How does a small protein grip a surface that is mostly helix, studded with acids, and greasy in the gaps between them? That is the problem here. The target is a carboxymuconolactone decarboxylase-like domain-containing protein, and the sequence shown may be only one domain of it. The binder is a nanobody, a single antibody domain that reaches out with three loops, CDR1, CDR2 and CDR3, held on a framework. Everything that follows, structures and binding effects alike, is computed; nothing has been measured. Residues are numbered straight along each chain as shown.

The target: MSDIVKEFNDYRAKMNDKILADNNKIVKRIFNLDTNAFQAGALDKKTKELLGLVASTVLRCDDCVKYHLEASYNEGITKEEISEALGIATLVGGTIVIPHLRRAHEYWDAIEHHNSQG

The starting nanobody: QVQLQESGGGLVQAGGSLRLSCAASGQTISKYYMGWFRQAPGKEREFVALITSKYNPTYYADSVQGRFTISRDNAETTVYLQMNSLKPEDTAVYYCAASKKFYGRPTDGADYWGQGTQVTVSS

In silico complex, binder last:
């Protein structure tokens, strides 16, 4: 059985190396801004990851959703909390979000499976 | 395995400077993303700066941008953090960290961590 979490993370790391090697100033600045935006501030890191998840789901960016799901898992966010956040995203984005909601649930299950393996 | 040891911390007055060092042993750090993090009492550990020799982006927390500079020596065994124009808010334990992969954020985790060095900035 393939480990889609490992596959995505390996792809992300490999391609981040490649796009940063291009030395594009706009791209470098976006990565730095992302890092700073998701540090704890008035909102803690957990809350910021849920905001990123909801926004990414409304935008229907499946790779962004995968990232925020794993980041949320690592912050200790529960399946119940994820389901509620995804529900808000689906309400805001309408039925066009539903295919992405299916993929989000699939990936969450994969994250739980991935982390249950030693 | 990589072992990291920080040094150079201490007490300094506001407006002053310090230079932290992170010595790596066990393997060369030329293939690693290297970073500095800090943790003030009662706060979560936060990102400060990141460097890699392979793809050359340097990243800084907004709170230190323009004041701190991360670098590494020619032998690629030591990473430095030059801290200028220090403020009381910079008071924290500073940690060096190393990771083989960059997933998009330095805060996505690191493979190796140092023991930390205390920096105290008095007003």
């Amino acid at each position: 059985m393939s480990d889609i979490v490992k596959e995505f993370n390996d792809y992300r790391a490999k391609m981040n190396d490649k796009i940063l090697a291009d030395n594009n100033k706009i791209v470098k600045r976006i990565f730095n801004l992302d890092t700073n935006a998701f540090q704890a501030g008035a909102l803690d890191k957990k809350t910021k990851e849920l905001l990123g998840l909801v926004a990414s789901t409304v935008l229907r960016c499946d790779d962004c959703v995968k990232y925020h799901l794993e980041a949320s898992y690592n912050e200790g966010i529960t399946k119940e909390e994820i389901s509620e956040a995804l529900g808000i995203a689906t309400l805001v984005g309408g039925t066009i979000v539903i295919p992405h909601l299916r993929r989000a649930h699939e990936y969450w299950d994969a994250i739980e499976h991935h982390n249950s393996q030693g | 395995q990589v072992q990291l040891q920080e040094s150079g911390g201490g007490l300094v007055q506001a407006g002053g400077s310090l230079r932290l060092s992170c010595a790596a042993s066990g393997q060369t750090i030329s293939k690693y993303y290297m970073g500095w993090f800090r943790q003030a009492p009662g706060k979560e550990r936060e990102f400060v700066a990141l460097i890699t020799s392979k793809y050359n982006p340097t990243y800084y927390a907004d709170s230190v941008q323009g004041r701190f500079t991360i670098s590494r020596d020619n032998a690629e065994t030591t990473v430095y953090l030059q801290m200028n124009s220090l403020k009381p808010e910079d008071t924290a334990v500073y940690y060096c960290a190393a990771s083989k992969k960059f997933y998009g954020r330095p805060t996505d985790g690191a493979d190796y961590w140092g023991q930390g060095t205390q920096v105290t900035v008095s007003s």

What does the site ask for? On the target, Asp10, Asp17, Asp34 and Glu49 bring negative charge, Lys28 brings a positive one, and Leu20, Ala21 and Phe31 offer nonpolar surface. In the starting model, the binder's CDR3 does much of the work: Lys101 pairs with Asp10, Arg105 pairs with Asp34 and Glu49, and Phe102 covers Leu20 and Phe31. CDR2 lies over Lys28, Phe31 and Asn32. We change the binder a little at a time, always starting from the best version so far, which we call the parent sequence.

If the binder carried P106R, would its predicted binding to the target get stronger? No, it would weaken, and by a large margin. Pro106 sits in CDR3, where it rests against the target's Thr35. With arginine there, the model settles on no reliable placement, so there are no new contacts to read. Perhaps a long, charged side chain is simply too much for a spot that held a compact, nonpolar one. The parent sequence stays as it was.

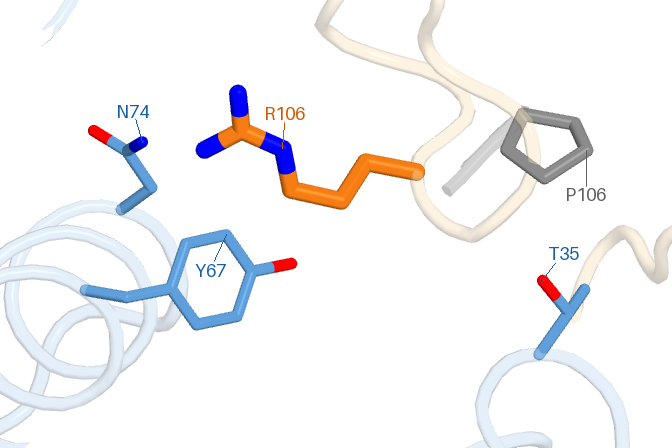
P106R in close-up, with the old side chain gray, the new one orange and the target's Thr35, Tyr67 and Asn74 blue. Each close-up shows one of several predicted models, with close polar atoms joined by dashes; the text counts only contacts that most of the models share.

Briefly, then: S53R and predicted binding? It improves it, plainly. Ser53, in CDR2, has no lasting contact with the target. Arg53 forms a salt bridge with the target's Asp17, an acid that the binder's Tyr33 already reaches with a hydrogen bond. The likely reason is charge: a positive side chain now answers a negative one. This design becomes the parent sequence, so Arg53 is carried forward.

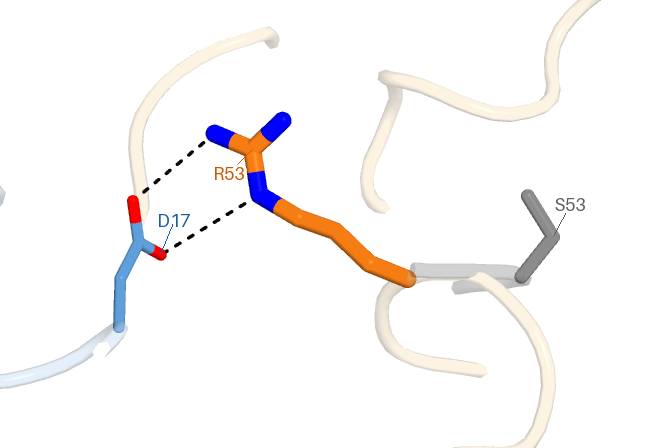
S53R in close-up, with the target's Asp17.

Is the G104Y variant going to bind the target worse? Yes, much worse, by prediction. Gly104 lies in CDR3 and only brushes the target's Arg12, Asn16, Phe31, Asp34 and Thr35. What happens when a residue with no side chain to speak of becomes a large aromatic one? The model can no longer place the binder with confidence. Size is the probable trouble, since the glycine sits close to several target residues at once. The parent sequence keeps its glycine.

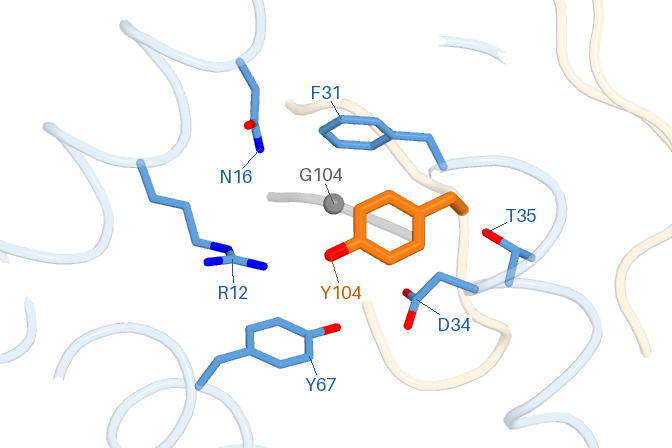
G104Y in close-up, laid onto the earlier pose, with the target's Arg12, Asn16, Phe31, Asp34, Thr35 and Tyr67.

Is the K101Q variant predicted to bind the target more strongly? No, it appears to bind more weakly. In CDR3, Lys101 does two things: it makes a salt bridge with the target's Asp10 and it lies against Ala13. Gln101 keeps the second and loses the first. Arg105 picks up some packing on Asp34, but that doesn't make up the difference. Glutamine is polar yet uncharged, so it probably cannot replace the attraction between lysine and the acid. Lysine stays in the parent sequence.

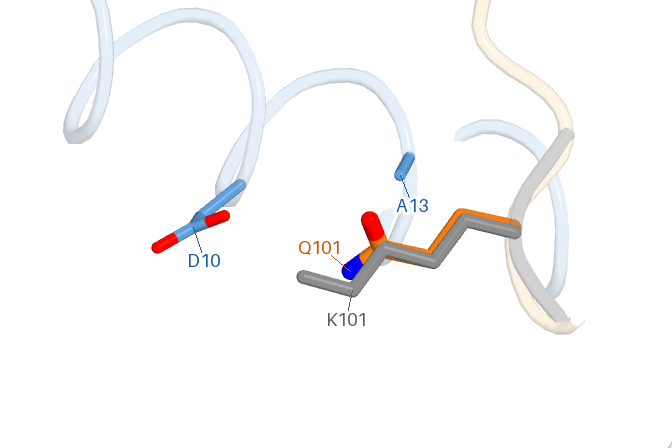
K101Q in close-up, with the target's Asp10 and Ala13.

If the binder carried Y103F, would it be expected to bind more strongly? No, it would weaken. Tyr103, in CDR3, packs against the target's Asn9 and Ala13, while its backbone hydrogen-bonds to Arg12 and Asn16. Phe103 holds none of these steadily. The neighbors suffer too: Lys101 loses its salt bridge with Asp10, and Pro106 its packing on Thr35. Why should removing one hydroxyl do so much? The contacts don't say, because they show no hydrogen bond from that side chain. The parent sequence keeps Tyr103.

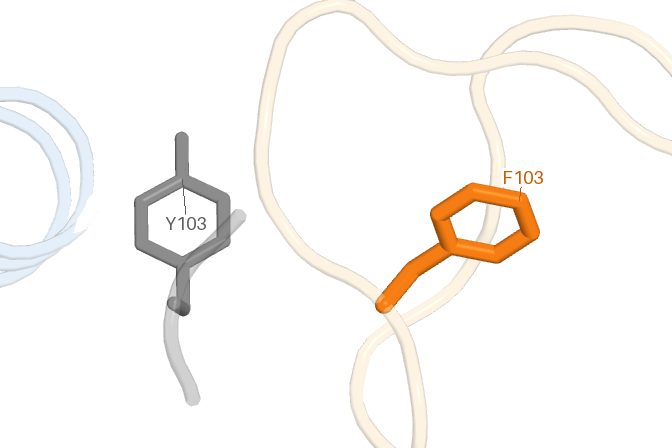
Y103F in close-up, with the old binder laid onto the new pose and no target residue near enough to be drawn.

Briefly: R53Y/Y103N and predicted binding? The pair impairs it severely. Here Arg53 would give up its salt bridge with the target's Asp17, and Tyr103 its packing on Asn9 and Ala13. No trustworthy pose comes back for the double variant. Losing a positive charge opposite an acid may well contribute, but with two swaps made together we cannot divide the blame. Neither is kept.

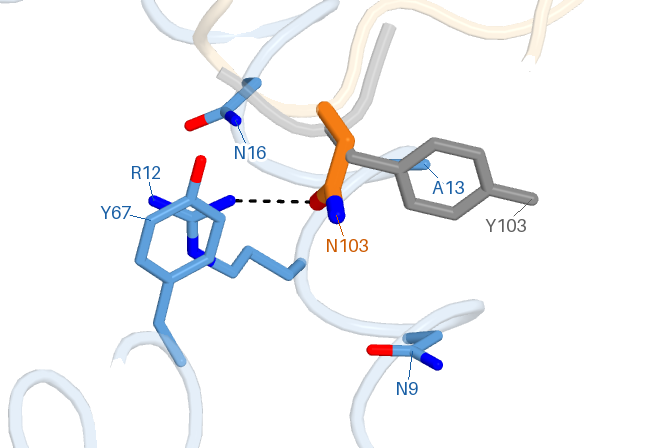
Y103N in close-up, with the target's Asn9, Arg12, Ala13, Asn16 and Tyr67.

Is the Y103F/R105P variant going to bind the target worse? Yes, far worse, according to the model. We have met Y103F alone, and it was already a step down. Arg105, also in CDR3, makes salt bridges with the target's Asp34 and Glu49, a hydrogen bond to Tyr67, and packing on Thr35, Phe38 and Tyr67. Proline has no charge with which to answer those acids, which probably explains part of the added harm. The variant finds no dependable pose, and the parent sequence stands.

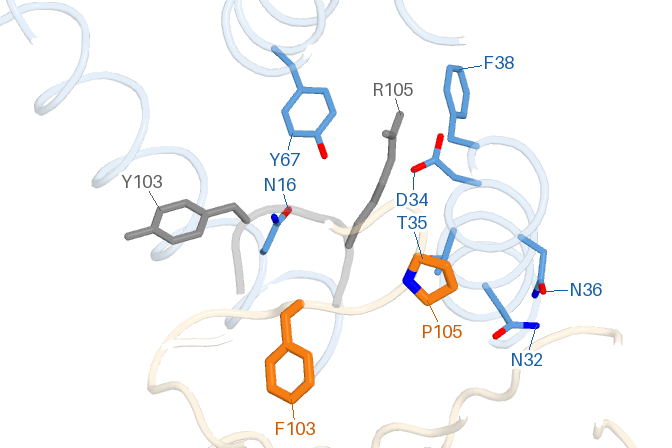
Y103F/R105P in close-up, laid onto the earlier pose, with the target's Asn16, Asn32, Asp34, Thr35, Asn36, Phe38 and Tyr67.

Is the Y33R/Y59R variant predicted to bind the target more strongly? No, it appears to bind far more weakly. Tyr33, in CDR1, hydrogen-bonds to the target's Asp17; Tyr59, in CDR2, packs on Phe31 and Asn32. Both become arginine, and the model loses its hold on the pose. An arginine at 59 would put charge against the nonpolar ring of Phe31, a plausible problem, but the two swaps can't be told apart here. Both tyrosines stay.

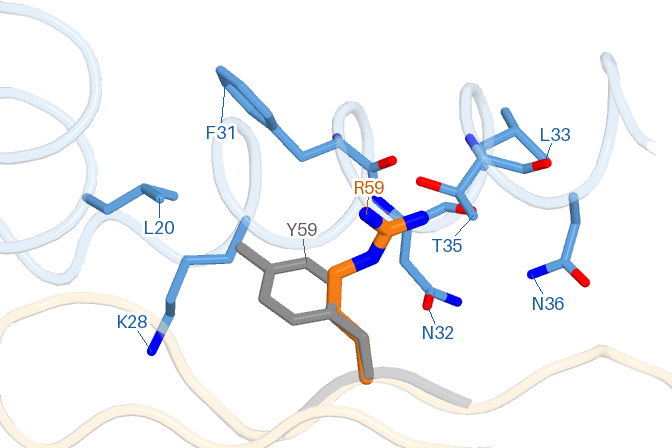
Y59R in close-up, laid onto the earlier pose, with the target's Leu20, Lys28, Phe31, Asn32, Leu33, Thr35 and Asn36.

If the binder carried Y55G, would its modelled binding get stronger? No, it would stay about the same. Tyr55 is in CDR2, and in the current parent sequence it has no steady contact with the target. Gly55 has none either. Nearby, Pro57 gains some packing on the target's Leu20, with no clear benefit. A side chain that touches nothing lasting can presumably go at little cost. The parent sequence is unchanged.

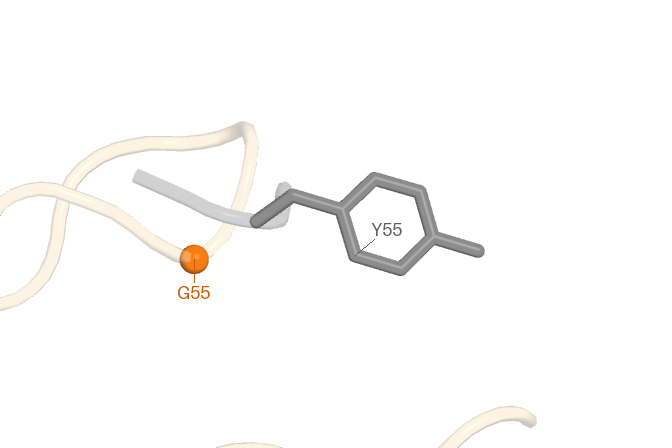
Y55G in close-up, with no target residue near enough to be drawn.

Briefly: R105V and expected binding? It impairs it badly. Without a partner in Pro105's company this time, position 105 speaks for itself. Valine is nonpolar, so it can offer neither the salt bridges to the target's Asp34 and Glu49 nor the hydrogen bond to Tyr67. The modelled pose becomes unreliable. The missing positive charge is the likeliest reason, and Arg105 remains.

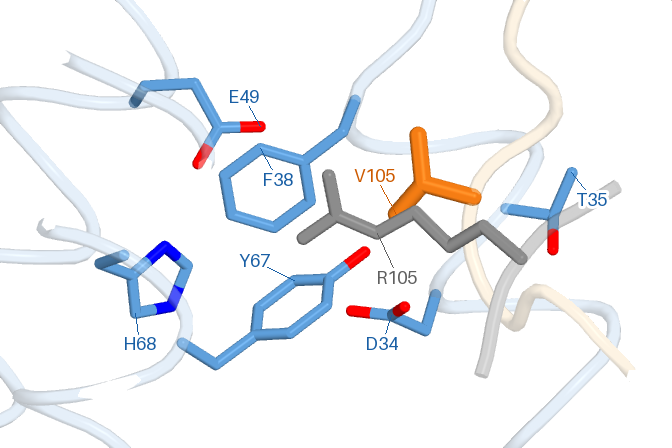
R105V in close-up, laid onto the earlier pose, with the target's Asp34, Thr35, Phe38, Glu49, Tyr67 and His68.

Is the Y59K variant going to bind the target worse? Yes, much worse, the prediction says. Tyr59 lies on the target's Phe31 and Asn32, and lysine gives no pose we can rely on. Again a positive charge is asked to sit by a nonpolar ring, with the target's own Lys28 close at hand. That is probably a poor match. Tyr59 stays in the parent sequence.

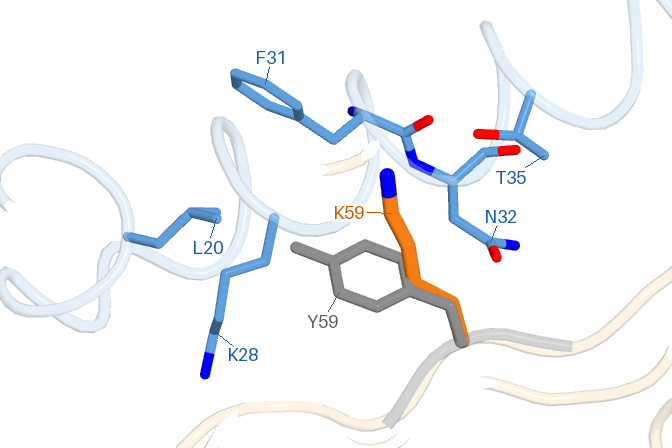
Y59K in close-up, laid onto the earlier pose, with the target's Leu20, Lys28, Phe31, Asn32 and Thr35.

Is the R105E variant predicted to bind the target more strongly? No, it appears to be far weaker. Arg105 faces two acids, Asp34 and Glu49. What does a glutamate do there? It brings a third negative charge where a positive one had been, so repulsion likely replaces attraction. No confident placement survives, and the arginine is kept.

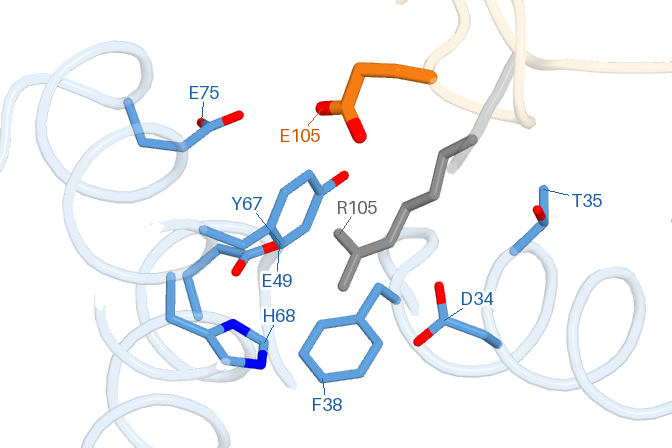
R105E in close-up, laid onto the earlier pose, with the target's Asp34, Thr35, Phe38, Glu49, Tyr67, His68 and Glu75.

If the binder carried D108T, would its computed binding get stronger? No, it would weaken. Asp108, toward the end of CDR3, hydrogen-bonds to the target's Tyr67 and packs against it. Thr108 makes no lasting contact, and the backbone hydrogen bond from Tyr103 to Asn16 disappears as well. Threonine is smaller and uncharged, which may be why it fails to hold Tyr67. The parent sequence keeps Asp108.

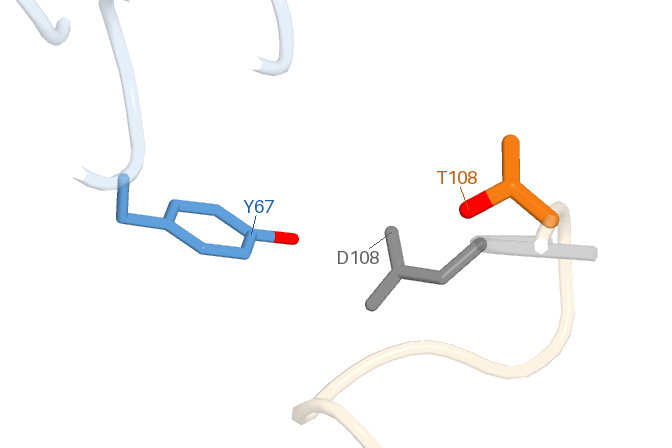
D108T in close-up, with the target's Tyr67.

Briefly: P57T/G104I and predicted binding? The pair impairs it greatly. Pro57, in CDR2, packs on the target's Lys28, and Gly104 is the CDR3 residue that tolerated tyrosine so poorly. The pose is again uncertain. Isoleucine's bulk at 104 is a reasonable suspect, given that earlier result, but this design alone doesn't clear P57T. Neither swap is adopted.

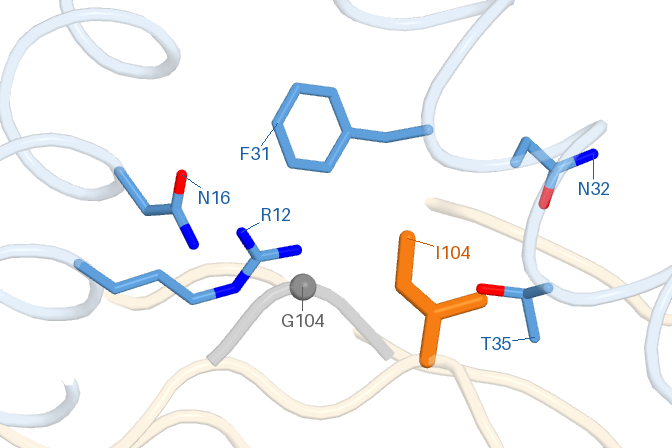
G104I in close-up, laid onto the earlier pose, with the target's Arg12, Asn16, Phe31, Asn32 and Thr35.

Is the Y55G/P57T variant going to bind the target worse? No, better, by prediction. Gly55 still touches nothing steadily. Thr57 keeps the packing on the target's Lys28 and adds a hydrogen bond to it, and Asn56 now hydrogen-bonds to Asn23 and to the backbone of Leu20. Threonine brings a polar hydroxyl that proline lacks, a likely source of the new bond. Since Y55G alone changed little, the gain seems to need P57T, though whether P57T would manage without Gly55 is untested. Both swaps enter the parent sequence.

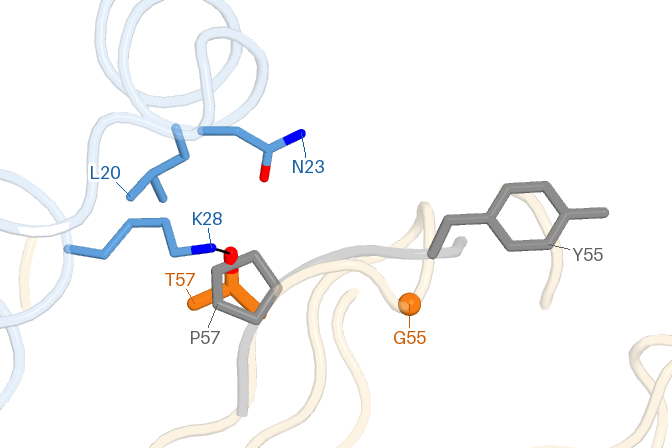
Y55G/P57T in close-up, with the target's Leu20, Asn23 and Lys28.

Is the Y59L variant predicted to bind the target more strongly? Yes, it appears to bind more strongly. Leu59 gives up tyrosine's contact with the target's Lys28 but still packs on Phe31 and Asn32. Around it in CDR2, Thr52 now packs on Leu20, Lys54 packs on Ala21, and Asn56 hydrogen-bonds to the backbone of Ala21. Arg105 loses its packing on Thr35. Leucine is uncharged and nonpolar, so it plausibly suits Phe31 where lysine did not. Leu59 is carried forward.

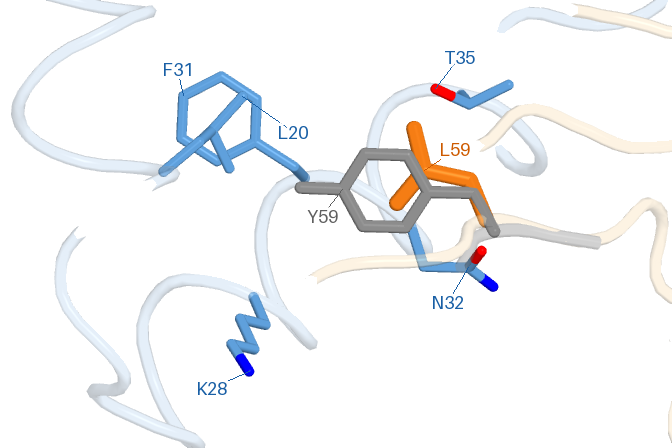
Y59L in close-up, with the target's Leu20, Lys28, Phe31, Asn32 and Thr35.

So where do we end? The best design carries S53R, Y55G, P57T and Y59L, and is predicted to bind far better than the starting nanobody.

The final nanobody: QVQLQESGGGLVQAGGSLRLSCAASGQTISKYYMGWFRQAPGKEREFVALITRKGNTTLYADSVQGRFTISRDNAETTVYLQMNSLKPEDTAVYYCAASKKFYGRPTDGADYWGQGTQVTVSS

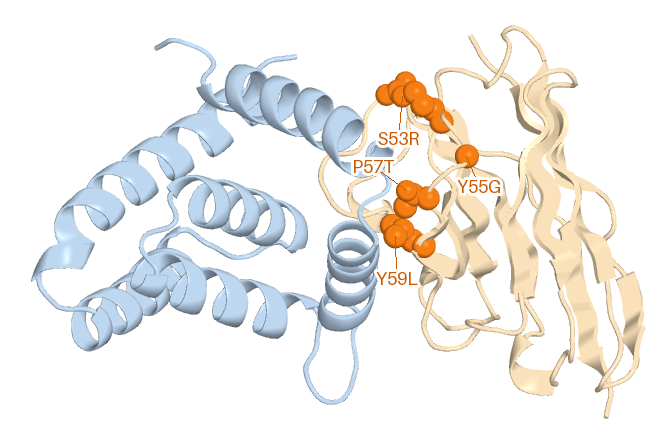
The whole final complex, with the target pale blue, the binder pale orange, and the side chains that differ from the start shown as orange spheres.

What, then, does this target want from a binder? The predictions favor positive charge where the target is acidic. Arg105 is the clearest case, facing Asp34 and Glu49: valine and glutamate each fail badly there, and proline does too, though alongside another swap. Lys101 opposite Asp10 and Arg53 opposite Asp17 follow the same logic.

Over Phe31, position 59 favors an uncharged side chain that can pack; leucine is predicted to beat tyrosine, while lysine does badly, as does arginine in a paired design. Position 57 seems to favor a small polar residue near Lys28, at least with glycine at 55. Tyr103 and Asp108 are best left alone, even though the contacts don't fully explain why Tyr103 matters so much.

And what should we avoid? Bulk at Gly104, where tyrosine fails alone and isoleucine fails in company; arginine in place of Pro106; and any swap that takes positive charge away from the acids. Tyr33 was changed only together with Tyr59, so its own worth remains an open question.